# Minibinder variants against an Actinomycetota reactive intermediate/imine deaminase

Target, the deaminase: MTDIRPVSTRNAPTVGFSTGTAAPLSQAIVHGDTIYCSGTGPLDPQTRTIVSDDFAEQVRQTLTNLVAVVEAAGGSRETILKCTCFVRDVANFPVFNAVYREFFQGNPHFPARTTVIATPHRTGVQVEVECVAAVIRP

Starting design, an 86-residue minibinder: GEIEKRIAELYKEAVEVREKLDALDIIDGFGSDIMQILKKYPKEKKAKKIRKILLGIRKATDKIGNKLEKRNDEIYDEISELKKLL

A model of the two together, with the target as the first chain:
Amino acid sequence: MTDIRPVSTRNAPTVGFSTGTAAPLSQAIVHGDTIYCSGTGPLDPQTRTIVSDDFAEQVRQTLTNLVAVVEAAGGSRETILKCTCFVRDVANFPVFNAVYREFFQGNPHFPARTTVIATPHRTGVQVEVECVAAVIRP
Amino acid sequence: GEIEKRIAELYKEAVEVREKLDALDIIDGFGSDIMQILKKYPKEKKAKKIRKILLGIRKATDKIGNKLEKRNDEIYDEISELKKLL
Repeated sequence: MTDIRPVSTRNAPTVGFSTGTAAPLSQAIVHGDTIYCSGTGPLDPQTRTIVSDDFAEQVRQTLTNLVAVVEAAGGSRETILKCTCFVRDVANFPVFNAVYREFFQGNPHFPARTTVIATPHRTGVQVEVECVAAVIRP
Repeated sequence: GEIEKRIAELYKEAVEVREKLDALDIIDGFGSDIMQILKKYPKEKKAKKIRKILLGIRKATDKIGNKLEKRNDEIYDEISELKKLL
């Protein structure tokens, strides 16, 4: 039976929390060579407040937070296999694409991607991304 | 056997480490709630001072949390190595 390993990092914000209680989730789970990340959003890792009302800034922070979790789990931006992206407003999709492209353009290839229009559960959050990634093999 | 007993002890410690991390998360959550409230006072010098104090508390909980996260990694590394002996 392959081990299931929970991962957390203080370099990324806790998500899914309620006042006075810990969130019932792991930032990531590693099973074998595969990393399964919880969806994250545009929270500042230290303050857990939304970094900006600006959508492009929210996308940048969200992807930065996601990669911090992937790195803590033993992967990298380059080993992300698939992103599932939730964008609140379809009008923002061209900006999402532009920021996403800029964020990943140094990779040998883009991750697989699903994008849907959906409302993230926290007021003011305009974007959420989850991913599956691979552990870096030495 | 003794290998299985050591693995079980390590899993128990992993639970305790997770519980301690959860407790720090609750402390940090109250800090975040206060930070959110302080956004209503963007130009107030006293609110800026309070924000700096809260960030200082977070820096302290980060030091504790980083040690706990490192121990969590060590625990799962040891479990992995012990399982090779089974």

The site is mostly loop. Binder helix 1 lies against target T14, T19 to A22 and T47 to T49. Helix 2 runs along target D3 to R10, a stretch that includes a short strand, and also reaches target Q46. All structures and effects on binding described here come from computation, not experiment.

Each variant is made from, and compared with, the best design so far, called the incumbent.

## S32N

Binder S32, in helix 1, hydrogen-bonds to the backbone of target T47 and rests against target R48. With asparagine in its place, the variant is predicted to bind far more weakly and is dropped. The model cannot place it reliably on the target, so no contacts are available to explain the loss.

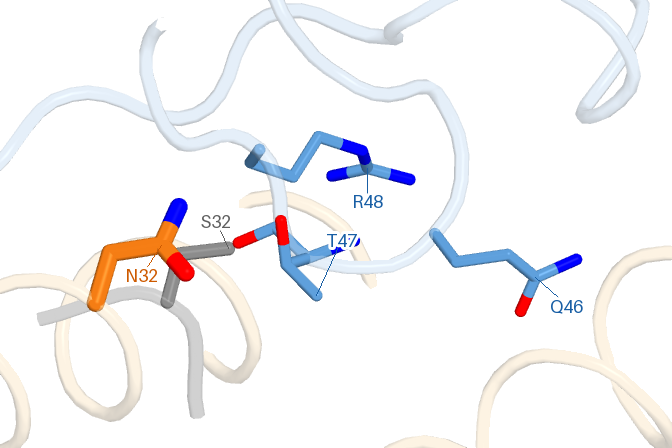
S32N near target Q46, T47 and R48, with the old side chain gray, the new one orange and target residues blue. In every panel, a dashed line is a polar contact in that particular model; the discussion ignores those that don't recur across predictions.

## I26V+S32L

Both mutations fall in helix 1, where I26 lies against target G20 and T21, and S32 meets target T47 and R48. The pair scores far below the incumbent.

V26 reaches only target G20. L32 touches both of serine's partners but cannot make its hydrogen bond, and binder T61 loses its bond to target R10. Either the reduced packing or the missing hydroxyl could be responsible.

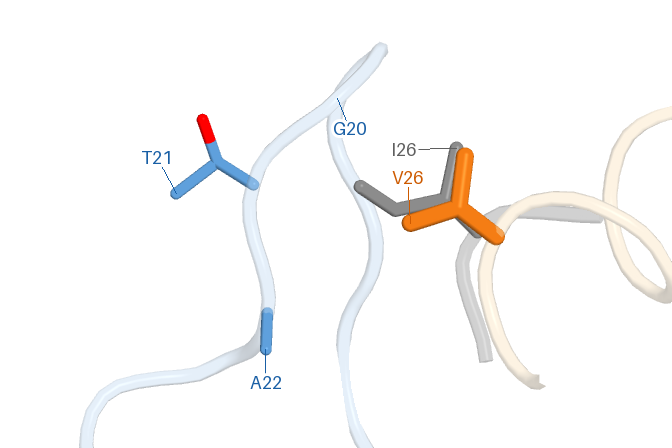
I26V beside target G20, T21 and A22.

## D62A

Binder D62, in helix 2, forms a salt bridge with target R10. Trimming it to alanine is predicted to impair binding severely. No trustworthy bound arrangement emerges, so the explanation is tentative: the carboxylate may help anchor this helix to the arginine.

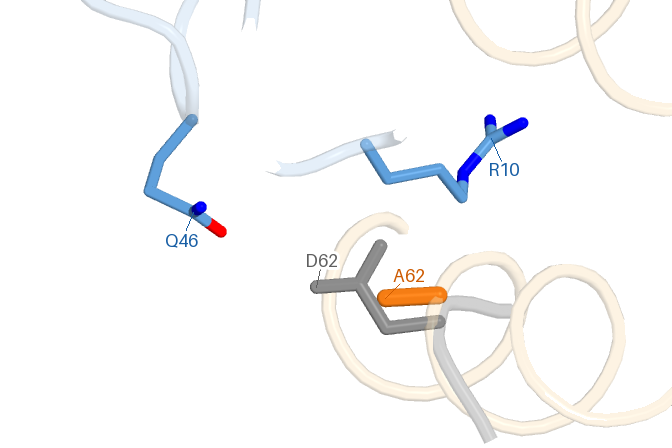
D62A with target R10 and Q46.

## K63A+E69I

In helix 2, K63 has no persistent contact with the target. E69 lies along target S8, T9 and R10, hydrogen-bonding to S8 and to the R10 backbone. The variant is predicted to bind far more tightly and becomes the incumbent, carrying both mutations forward.

I69 covers the same residues without hydrogen bonds. Elsewhere, binder F30 and D33 pick up target S18, while F30 leaves target G20 and binder Y11 loses target D3. Isoleucine plausibly fits this loop without the cost of stripping water from a carboxylate, though its contribution is not separated from that of K63A.

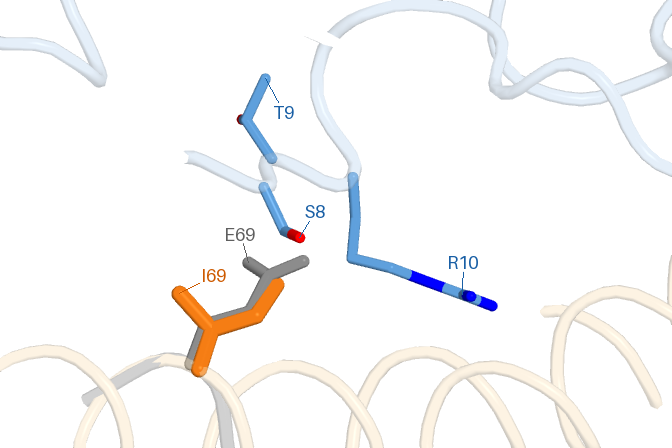
E69I against target S8, T9 and R10.

## R58F

Binder R58, in helix 2, hydrogen-bonds to the backbones of target R10, P45 and Q46 and leans on Q46, with its positive charge close to that of R10. Phenylalanine is predicted to improve binding, and R58F joins K63A+E69I in the incumbent.

The ring settles against target T47 and R48. Binder L55 now reaches target T47, binder T61 bonds to target R48, and binder F30 regains target G20. Added packing and relief of charge repulsion probably outweigh the lost hydrogen bonds.

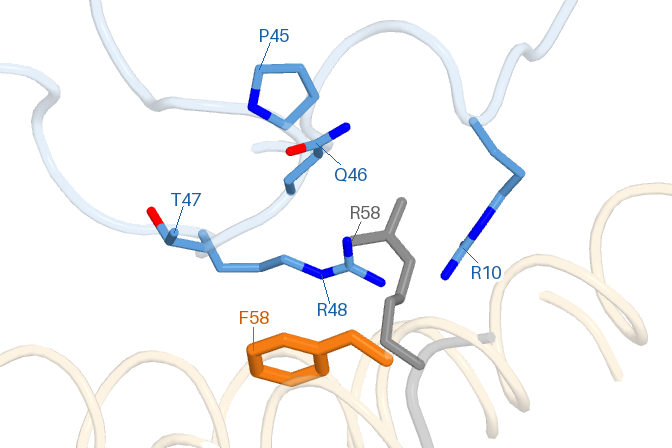
R58F among target R10, P45, Q46, T47 and R48.

## D28E+Q36L

In helix 1, D28 forms salt bridges with target R10 and R48, while Q36 only grazes target T49 and I50. Together the mutations are predicted to be deleterious, and neither is kept.

E28 retains the bridges and L36 just brushes target T49. However, binder K39 loses target T49 and I50, and binder T61 loses target R48. These losses may outweigh new contacts from helix 2 to target R5 and R10, but they cannot be assigned to either mutation.

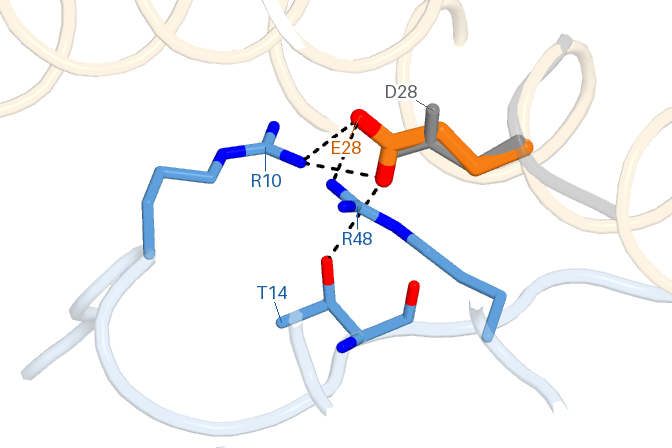
D28E with target R10, T14 and R48.

## G29F

Binder G29, in helix 1, makes no lasting target contact. The phenylalanine variant scores below the incumbent.

F29 meets target T14, F17 and S18, and binder S32 gains a bond to target R122, while binder T61 loses its bond to target R48. A bulky ring may disturb the seating of the helices, which would explain why the added contact does not help.

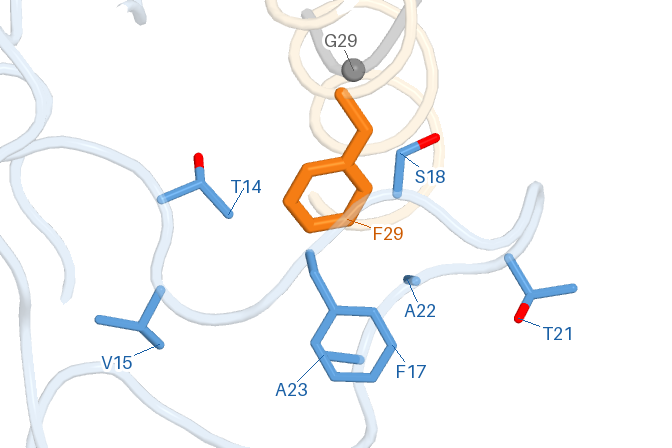
G29F amid target T14, V15, F17, S18, T21, A22 and A23.

## S32A+I69Q

In the incumbent, binder S32 rests on target R48 and hydrogen-bonds to its backbone, and binder I69 covers target S8 to R10. Changing both is predicted to weaken binding greatly.

A32 touches target F17 and R48 without a hydrogen bond. Q69 contacts target S8 and bonds to its backbone, but leaves T9 and R10. Each position gives up an interaction, so both may contribute.

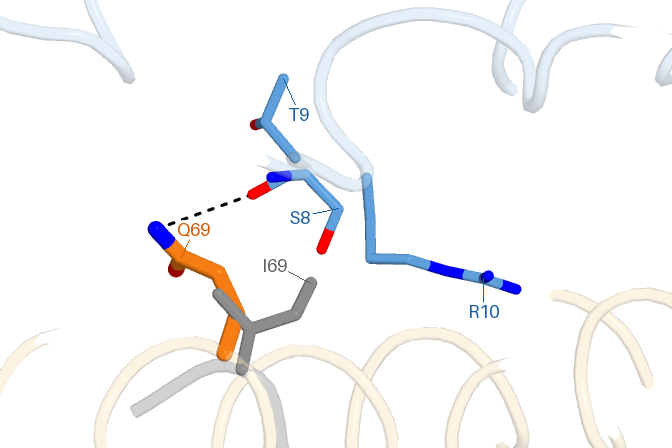
I69Q beside target S8, T9 and R10.

## D33Y+Y76A

Binder D33, in helix 1, now only skims target S18. Y76, in helix 2, lies on R5 and P6 of the target strand. This variant falls far below the incumbent.

Y33 makes fuller contact with target S18, but A76 keeps only target R5, and binder D25 loses its bridge to target R10. Removing the ring from the proline, a favorable partner for aromatics, is a plausible cause, although D33Y may share the responsibility.

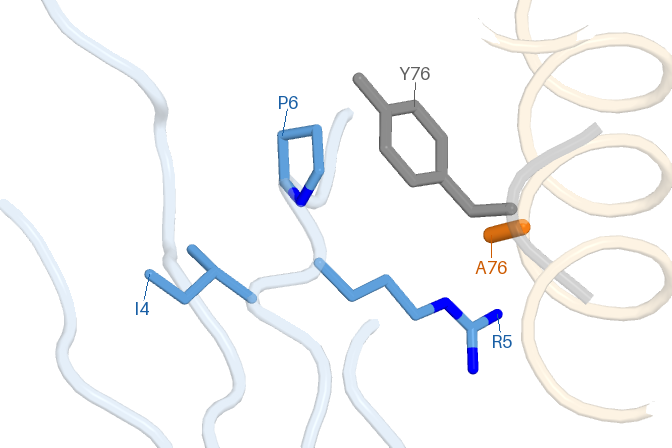
Y76A with target I4, R5 and P6.

## D25A+F58S

Binder D25, in helix 1, pairs with target R10 and touches T14, while binder F58 lies against target T47 and R48. The double mutant is predicted to bind more weakly.

A25 hardly reaches target T14. S58 hydrogen-bonds to target R48, and binder T61 stops doing so. The lost aromatic packing may matter, but the salt bridge disappears at the same time.

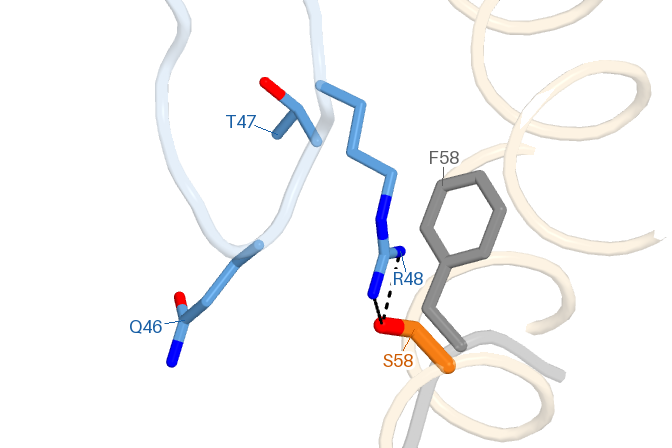
F58S near target Q46, T47 and R48.

## D25M

Here binder D25, the partner of target R10 and T14, changes alone. The mutation is predicted to be neutral, and the incumbent keeps aspartate.

M25 rests on target A22 instead, and binder D73 and D77 gain polar contacts with target R5. The salt bridge at position 25 therefore seems replaceable. That points toward F58S in the previous variant, although methionine may compensate in ways alanine cannot.

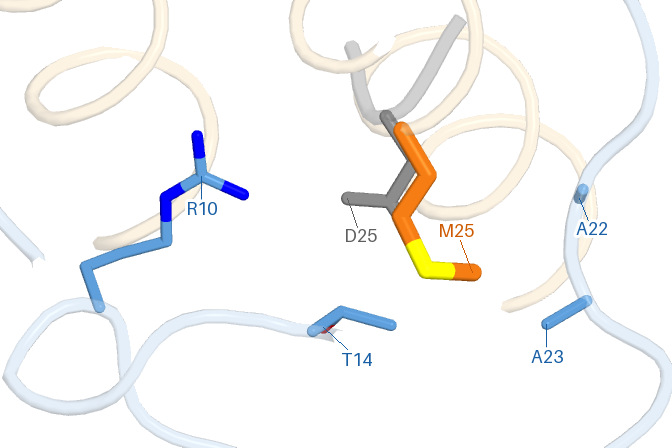
D25M with target R10, T14, A22 and A23.

## I69Y

Tyrosine replaces binder I69, which spans target S8, T9 and R10. The change is predicted to be strongly deleterious.

Y69 touches the same residues, and binder D62 and D77 even gain contacts, so the contacts do not explain the drop. The loop may suit a compact aliphatic side chain better than a large ring with a polar tip.

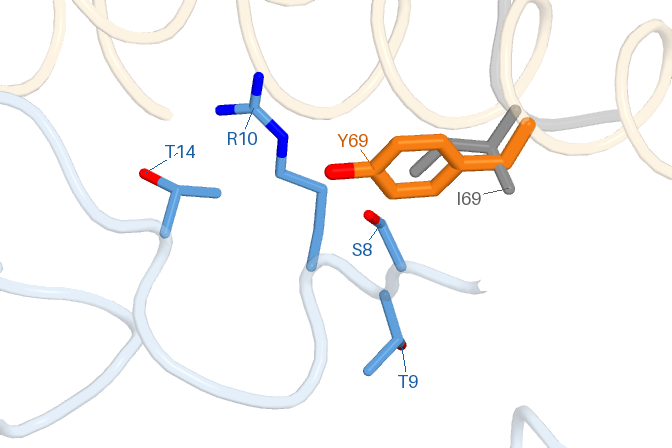
I69Y against target S8, T9, R10 and T14.

## S32T

Threonine adds a methyl group to binder S32, which touches target R48 and bonds to its backbone. Predicted binding is weaker than the incumbent's.

T32 preserves both interactions, while binder R18 gains a bond to target S8 and binder D33 a bridge to target R122. No lost contact accounts for the result. Threonine's branching, less favorable in helices, could play a part.

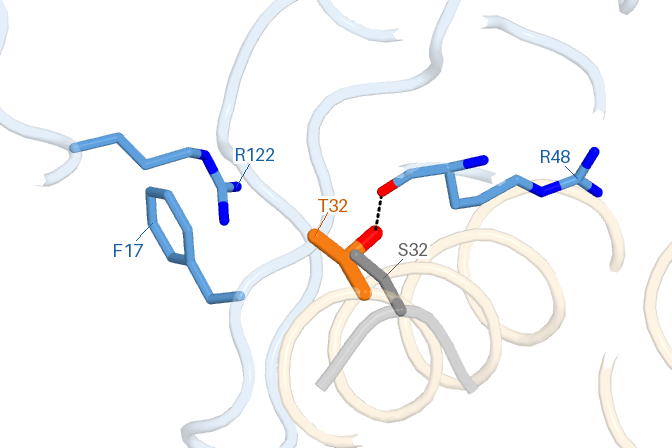
S32T beside target F17, R48 and R122.

## S32Y

The same binder serine, seated on target R48, now becomes tyrosine. This mutation is predicted to impair binding.

Y32 gives up the backbone bond and extends to target L43, T49 and R122. Binder M35 loses target T47, and binder K39 loses target T49 and I50. The ring appears to displace this end of helix 1 from the loop.

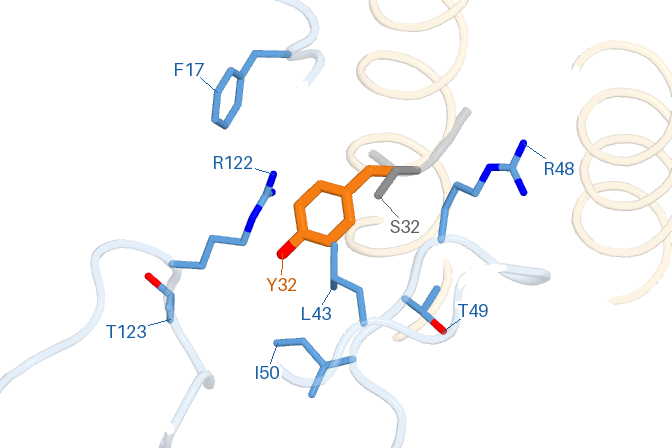
S32Y among target F17, L43, R48, T49, I50, R122 and T123.

## Q36F

Binder Q36 has only marginal contact with target T49 and I50. With phenylalanine there, the design scores below the incumbent.

F36 nestles among target L43, T49, I50 and R122, and binder S32 and D33 also engage target R122. These gains leave the outcome unexplained, though neither variant with a hydrophobic residue at position 36 is favored.

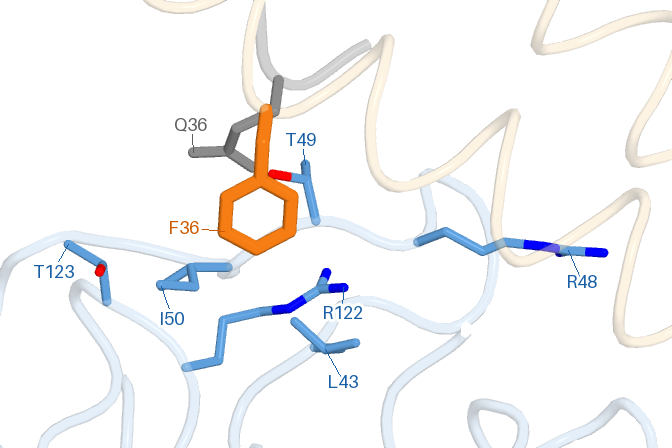
Q36F with target L43, R48, T49, I50, R122 and T123.

## I26Y+I69Q

Binder I26 sits on target G20 and T21, and binder I69 on target S8 to R10. The combination is predicted to bind much more weakly.

Y26 keeps its partners, while Q69 again retreats to target S8. Binder F30 loses target G20, and binder T61 loses target R48. Both variants containing I69Q fare very poorly, which suggests that packing at position 69 matters, but glutamine is never tested alone.

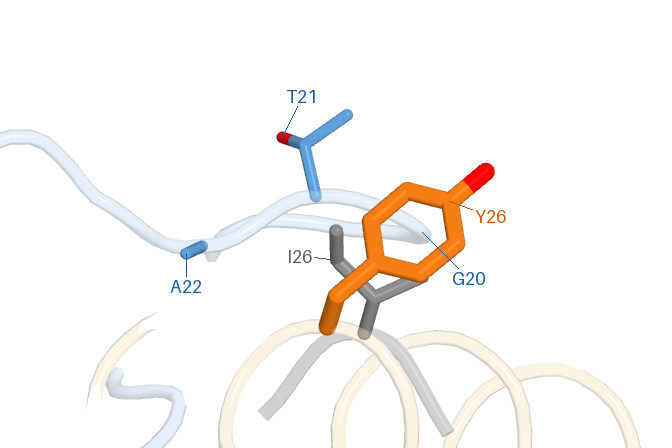
I26Y beside target G20, T21 and A22.

## Final design: R58F+K63A+E69I

The best design overall: GEIEKRIAELYKEAVEVREKLDALDIIDGFGSDIMQILKKYPKEKKAKKIRKILLGIFKATDAIGNKLIKRNDEIYDEISELKKLL

It is predicted to bind far more tightly than the starting design, and its interface is modelled with confidence.

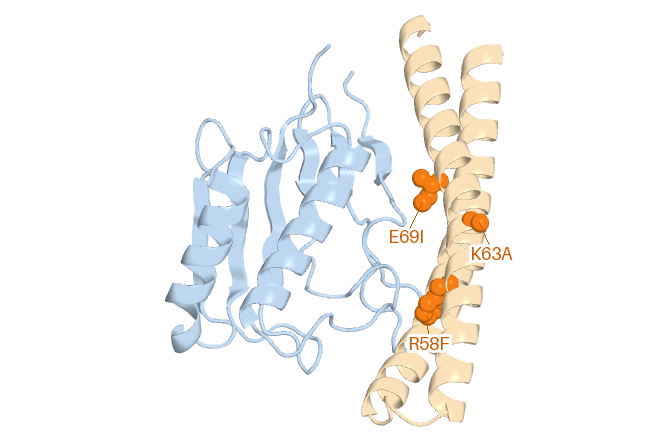
The final complex, with the target pale blue, the binder pale orange and the side chains changed by R58F+K63A+E69I as orange spheres.

## What the target wants from a binder

The predictions favor a binder that surrounds target R10 and R48 with acidic and nonpolar side chains. Binder D28 and D62 form salt bridges with both arginines, and removing the acid at 62 is very costly, whereas binder D25 tolerates methionine. Binder position 58 does better with phenylalanine against target T47 and R48 than with another positive charge. At binder position 69, isoleucine is the preferred partner for target S8 to R10, and designs with glutamate, glutamine or tyrosine there score far lower.

Binder position 32 favors serine, whose small hydroxyl side chain reaches the target backbone; every variant that replaces it scores lower, even with threonine. Binder I26 on target G20 and T21, and binder Y76 on target R5 and P6, also look worth keeping, although that evidence comes only from paired mutations.

The predictions argue against aromatic bulk at binder positions 29, 32, 36 and 69. Rings there keep or add target contacts, yet each weakens predicted binding.